The target was a DUF7347 domain-containing protein from Halobacteriales.

Target sequence: MTASQRHASRPPDSPATQATLGSLLADETRIRILRALYAVQSEETDCDGLPFSTLRRRADVTDSGRFNYHLNQLSGELVTKRDGRYVLTPTGQRLVRALDGSDDQPEDGVAGS

Starting nanobody, numbered sequentially along the chain: QVQLQESGGGLVQAGGSLRVSCAASGRTSSIRVEAWFRQAPGKEREFLAAMLRGDFAVYGDSVRGRFTISRDYAKNSVDLQLDGLRPEDTAVYYCAAVTRVRGTLGAEGFSYWGQGTQVTVSS

A model of the two together, with the target as the first chain:
């Protein structure tokens, strides 16, 4: 642990624990990060995920240290890093879809109304 | 617009089980998240579990492995199965709902609340 003791009091995240997901969602900054990553994926682009500084700005976090803290809390279960970019894991995608996904109301089915 | 009613509380011996149910009425199709909280005397409301759309369940730290949230489509309810109950689980159990998740799933993020159902666990 390079930053020594930052998370010494929390249980290790192995195996995955359901309680960890609940506490992660109790923070607005972490939800903003998840939503920012989800938005990129849903925009039919060639880019998987976002680099650190772009993700920080889209999550509206000024302080890089605070941002990195929240990002590390999400890493593993909900967010991973691939080729220098942060992406949602399959679990992360499903979670954001469950939170914010398409309204079950079929607004698109009422054209021109 | 949304009304919530809890049921299934009562007195149970330590080690026992109860199922609490949350029936929703009104504009229920607009509900995005349904959750269970509890509040013991002198304590803050504590997040227990939430059911998101697509039957995605999330749990709080204190109840991992003992409580299970589920959706009962026939009763149009969200239930919490309480297993391995201990005296410290004695509390009023509340159902809550929100139609749009703005910031967090802490208690302050929920707009609709039931009246609560008492669960008492005796030793």

All structures and outcomes here were computed, and none was checked by experiment.

## Variant 1

V33->L + V98->M + G106->S ranked worse than the starting design. Binder positions 33 (CDR1) and 98 (CDR3) made no steady target contact before or after, while CDR3 position 106 lost its light touch on target A26. Binder R32 also came off target L99, and binder V101 and P102's predecessor-free CDR3 neighbourhood loosened, with the backbones of V101 and R102 losing their hydrogen bonds to target R35. No single replacement could be blamed.

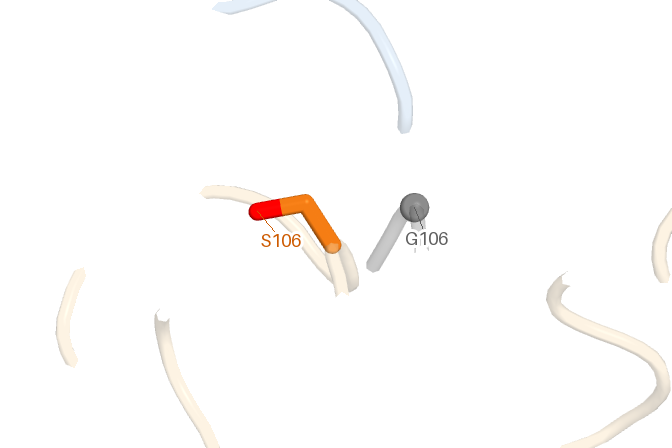
G106->S, with the old side chain gray and the new one orange; target residues, blue in these close-ups, are too distant to appear here. Throughout, dashed lines are the polar contacts of just the one model drawn; the text follows the consensus of the predictions, so the two can differ.

## Variant 2

R32->A was predicted to bind more weakly. This CDR1 arginine had rested against target L99 and hydrogen-bonded to the backbone of target G101, and without it no reliable binding mode emerged. Alanine probably lacked both the reach and the donor groups to stand in.

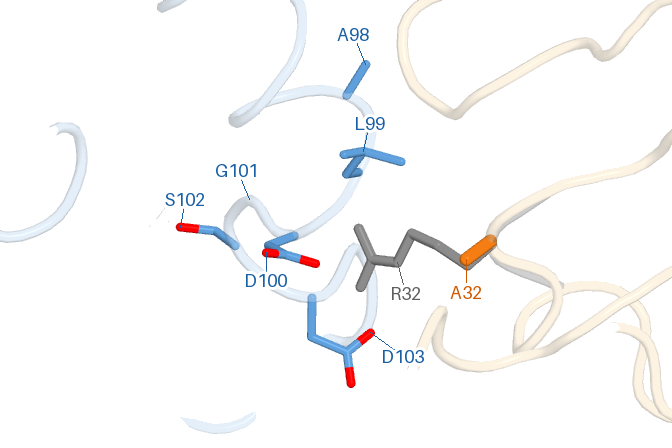
R32->A laid onto the earlier pose, with the target stretch from A98 to D103.

## Variant 3

R102->P, in CDR3, ranked better and became the incumbent. The arginine had used only its backbone, in a hydrogen bond to target R35, whereas proline packed against target L99. Binder V101 gave up its own bond to R35 and settled against target D100, and binder R32 left L99. A nonpolar ring plausibly suited that leucine, and it may have stiffened the loop too.

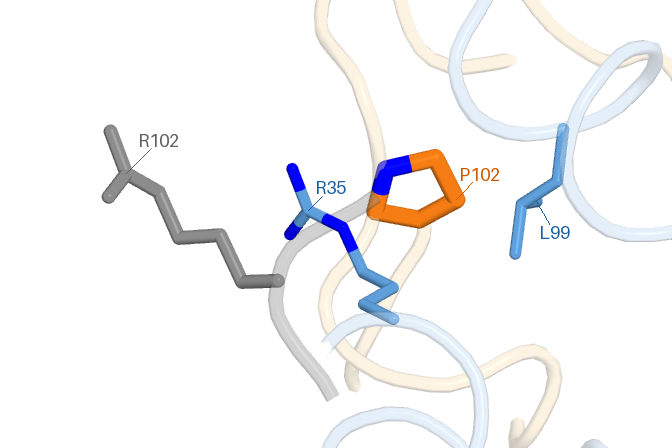
R102->P with target R35 and L99.

## Variant 4

R100->S + T104->S + L105->P, all in CDR3, ranked far worse than the incumbent. Binder R100 had no steady contact, but T104 had hydrogen-bonded to the backbone of target A26, and L105 had held target L25 through both packing and a backbone-to-backbone hydrogen bond. The variant could not be placed with confidence. Proline lacks a backbone NH and might have disrupted that pairing, though its effect was not isolated.

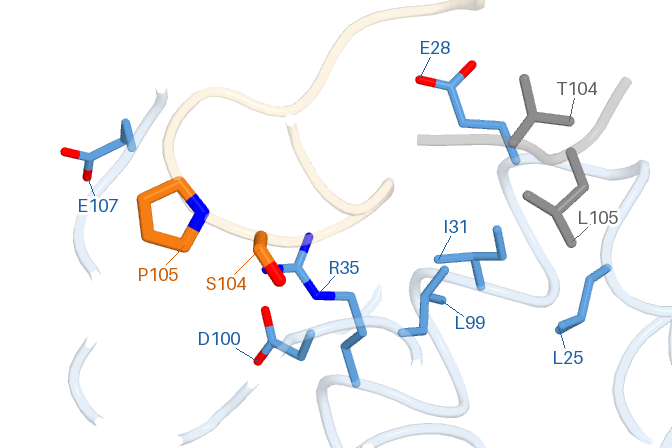
T104->S and L105->P laid onto the earlier pose, with target residues including L25, I31 and R35.

## Variant 5

With L52->H + F56->Y + Y59->S in CDR2, predicted binding was much weaker. Binder L52 had lain against target A98 and L99, F56 against target R94, L95 and A98, and Y59 had paired its backbone with target G22. No dependable pose remained. Added polarity on a largely hydrophobic helix face was a plausible cause, but the replacements could not be judged separately.

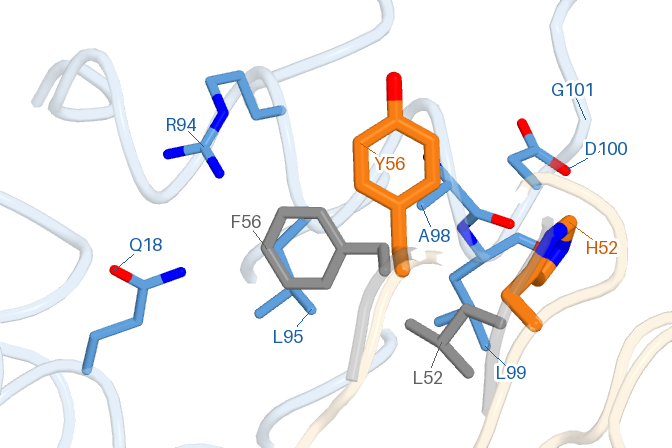
L52->H and F56->Y laid onto the earlier pose, with target residues including R94, L95, A98 and L99.

## Variant 6

Y59->M alone ranked worse. Methionine kept the backbone hydrogen bond to target G22 and added one to target Q18. However, binder V58 moved from target G22 to L25, and binder R53 lost a salt bridge to target D103. The tyrosine may have helped position CDR2 as a whole, which an extra backbone bond did not make up for.

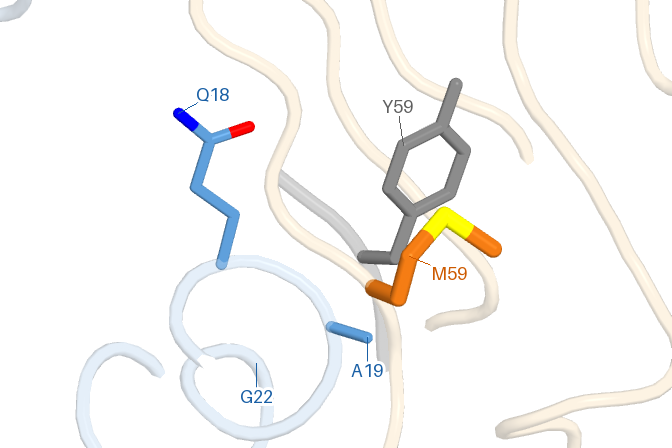
Y59->M with target Q18, A19 and G22.

## Variant 7

L52->K was predicted to bind far more weakly. Leucine's fit against target A98 and L99 gave way to an uncertain pose. Those nonpolar side chains offer nothing to compensate a buried charge, so this CDR2 position probably needed a hydrophobic residue, consistent with the earlier variant that carried histidine here.

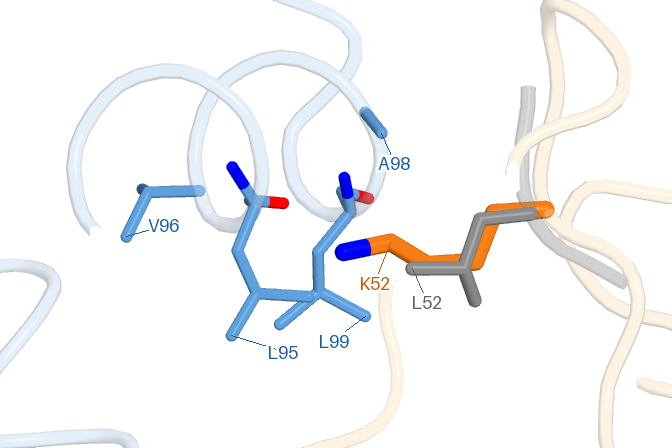
L52->K laid onto the earlier pose, with target L95, V96, A98 and L99.

## Variant 8

T99->G, in the binder's CDR3, ranked worse. Neither residue touched the target steadily, so the contacts did not explain the drop. The threonine may have supported the loop's shape.

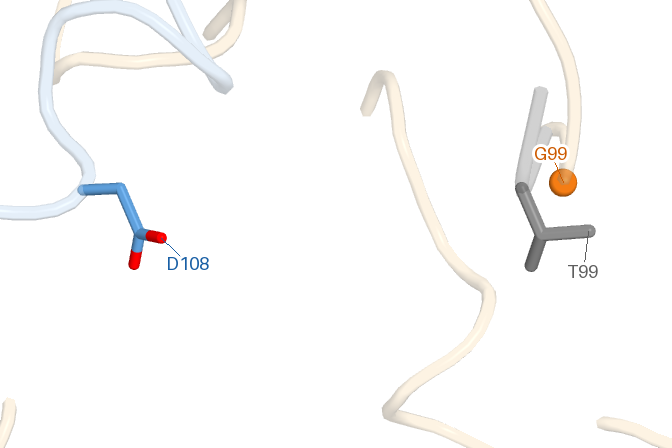
T99->G with target D108.

## Variant 9

L105->N ranked much worse than the incumbent. The CDR3 leucine had met target L25 with both side chain and backbone, and the variant had no convincing pose. Asparagine can still make backbone hydrogen bonds, so the likelier loss was the hydrophobic packing of leucine against leucine.

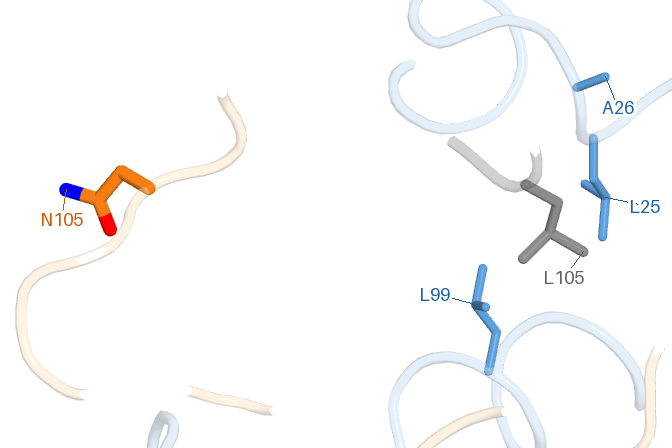
L105->N laid onto the earlier pose, with target L25, A26 and L99.

## Variant 10

G106->A was predicted to bind more tightly and was carried forward. Glycine had grazed target L25 and A26, and alanine only brushed A26, so the contacts gave no clear reason. A methyl group may have steadied CDR3 next to binder L105. Serine had been tried here only alongside other replacements, which prevented a direct comparison.

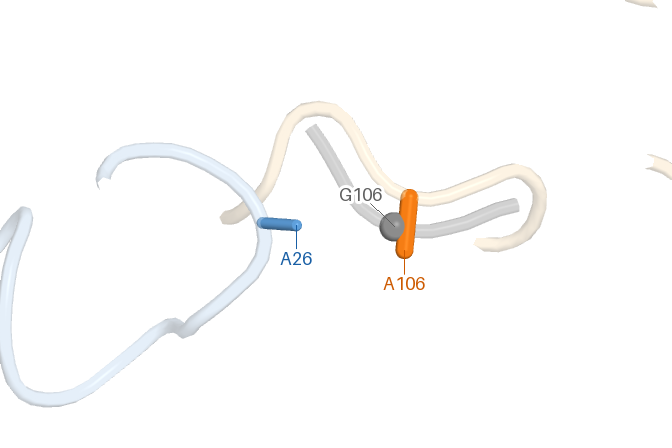
G106->A with target A26.

## Variant 11

E34->T + G54->R + V58->I ranked better, and all three passed into the incumbent. CDR1 position 34 stayed clear of the target. In CDR2, R54 lay against target R97, where glycine had made no steady contact; arginines can stack, although their like charges carry a cost. Binder I58 kept valine's contact with target L21 but not with G22.

Binder R53 lost a backbone hydrogen bond to target A98, and framework D61 lost a hydrogen bond to target S23. The net gain could not be credited to any one replacement.

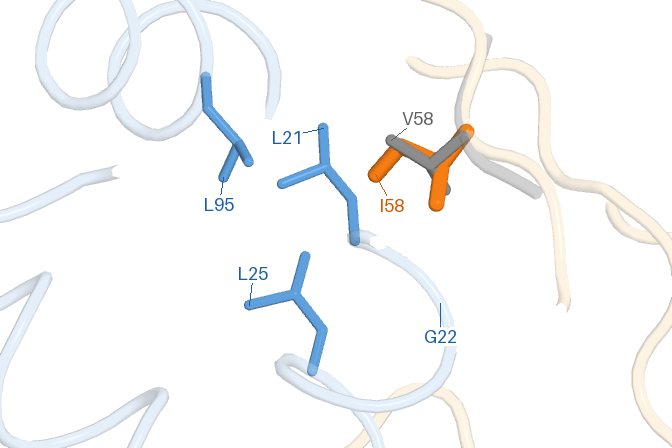
V58->I with target L21, G22, L25 and L95.

## Variant 12

T104->S ranked about level with the incumbent and was not kept. Threonine's hydrogen bond to the backbone of target A26 was exchanged for serine packing against target A26 and D27, while binder A106 came away from A26. That bond appeared dispensable with a small neutral substitute, which also made this replacement an unlikely sole cause of the drop in variant 4.

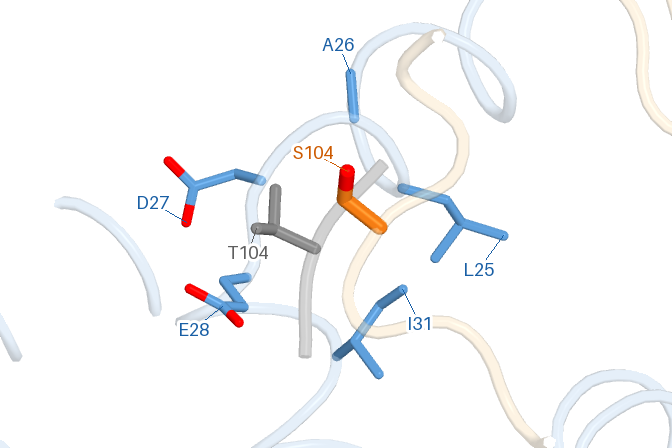
T104->S with target L25 through E28 and I31.

## Variant 13

A57->I left predicted binding essentially unchanged, and the incumbent stayed. Neither side chain at this CDR2 position engaged the target steadily, so the extra bulk apparently had nothing to pack against. Binder A106 lost its contact with target A26 at no evident cost.

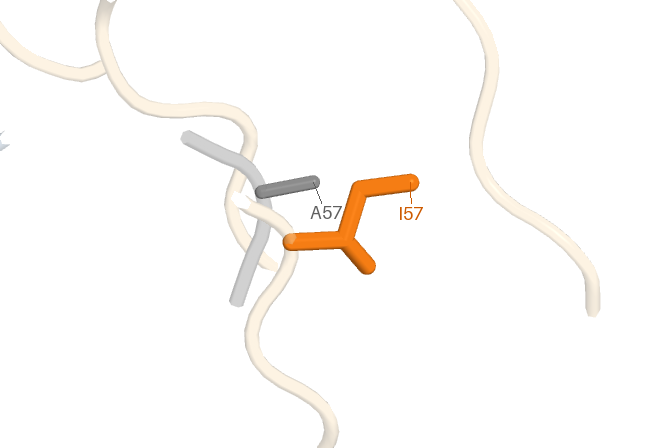
A57->I, with no target residue near enough to draw.

## Variant 14

V98->I also ranked about the same and was not adopted. This CDR3 position remained out of contact. Binder P102 gained a backbone hydrogen bond to target R35, while binder V101 stopped packing against target R35, L99 and D100. The changes may have offset each other.

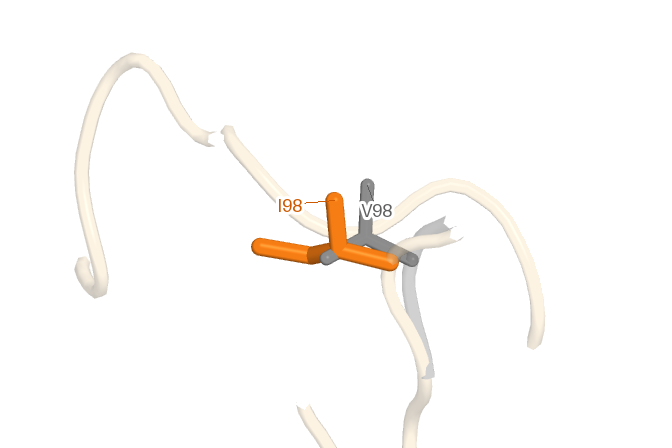
V98->I with the old binder laid onto the new pose and no target residue near enough to draw.

## Variant 15

V33->F + R53->H + R54->N was predicted to bind much more weakly. In CDR1, V33 had only skimmed target L99; in CDR2, R53 had rested on target D103 and R54 on target R97. The new complex could not be modelled confidently. Crowding by phenylalanine or loss of the long arginines could each have contributed.

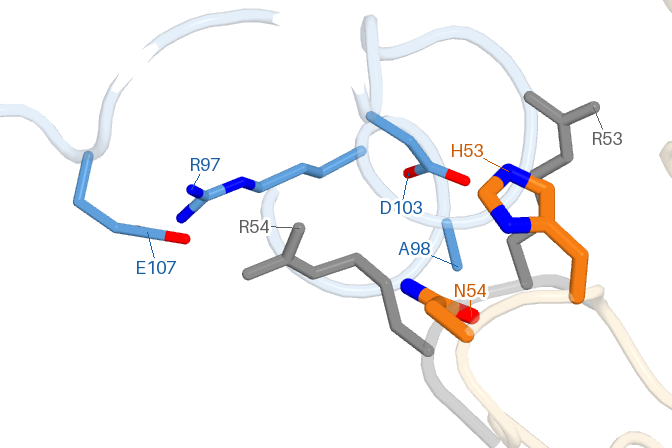
R53->H and R54->N laid onto the earlier pose, with target R97, A98, D103 and E107.

## Variant 16

T104->D ranked far worse. Like serine, aspartate packed against target A26 and D27 in place of threonine's hydrogen bond, but this time the pose shifted. Binder Y59 and D61 lost their hydrogen bonds to target T20, and binder P102 left target L99. Since serine was tolerated, the likely problem was a negative charge near target D27 and E28.

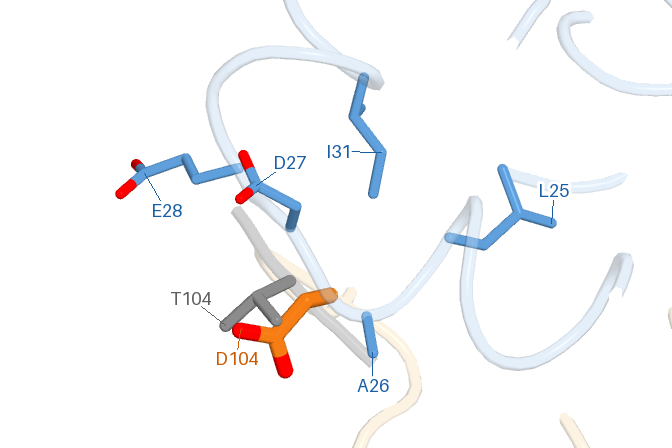
T104->D with target L25 through E28 and I31.

## Variant 17

T99->V ranked far below the incumbent. Binder position 99 again had no steady contact, and the only loss was binder V101's packing against target R35, which hardly explained so large a drop. Valine keeps threonine's shape but, like glycine, lacks its hydroxyl, so that group may have helped organize CDR3 from within.

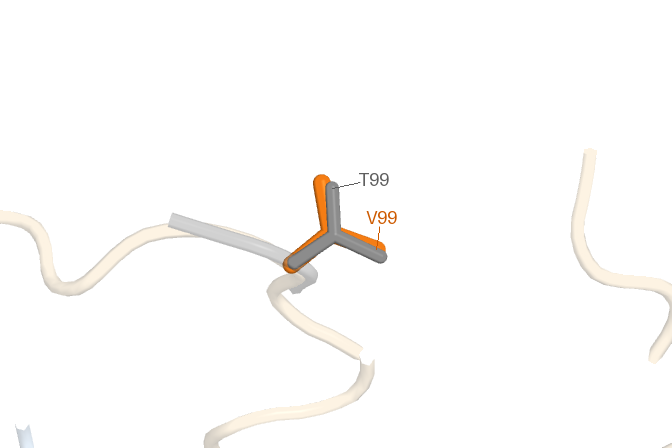
T99->V with the old binder laid onto the new pose and no target residue near enough to draw.

## The resulting design

Variant 11 was the best overall, carrying E34->T + G54->R + V58->I + R102->P + G106->A. It ranked far better than the start, with moderate confidence in its predicted interface.

Final sequence: QVQLQESGGGLVQAGGSLRVSCAASGRTSSIRVTAWFRQAPGKEREFLAAMLRRDFAIYGDSVRGRFTISRDYAKNSVDLQLDGLRPEDTAVYYCAAVTRVPGTLAAEGFSYWGQGTQVTVSS

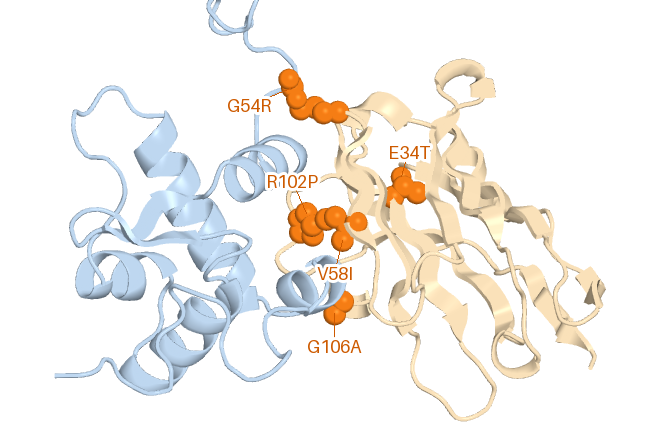
The whole final complex, with the target pale blue, the binder pale orange and the side chains that differ from the start as orange spheres.

## What the predictions favored

The predictions favored hydrophobic side chains against the target's helices. Binder L52 covered target A98 and L99, F56 met target L21, R94, L95 and A98, and I58 lay against target L21. From CDR3, V101 and P102 converged on target L99, and L105 held target L25. Single replacements gave the clearest support for leucine at 52 and 105, proline at 102 and alanine at 106.

Around that core, they favored tyrosine at binder position 59, whose backbone bonded to target T20 and G22, a small neutral hydroxyl side chain at 104, and threonine at 99 despite its lack of contact. R32 mattered in the starting design, while the arginines at 53 and 54 were never tested alone.

The changes to avoid were a charge at binder position 52, a polar side chain at 105, an acid at 104 beside the target's acidic residues, and loss of the hydroxyl at 99.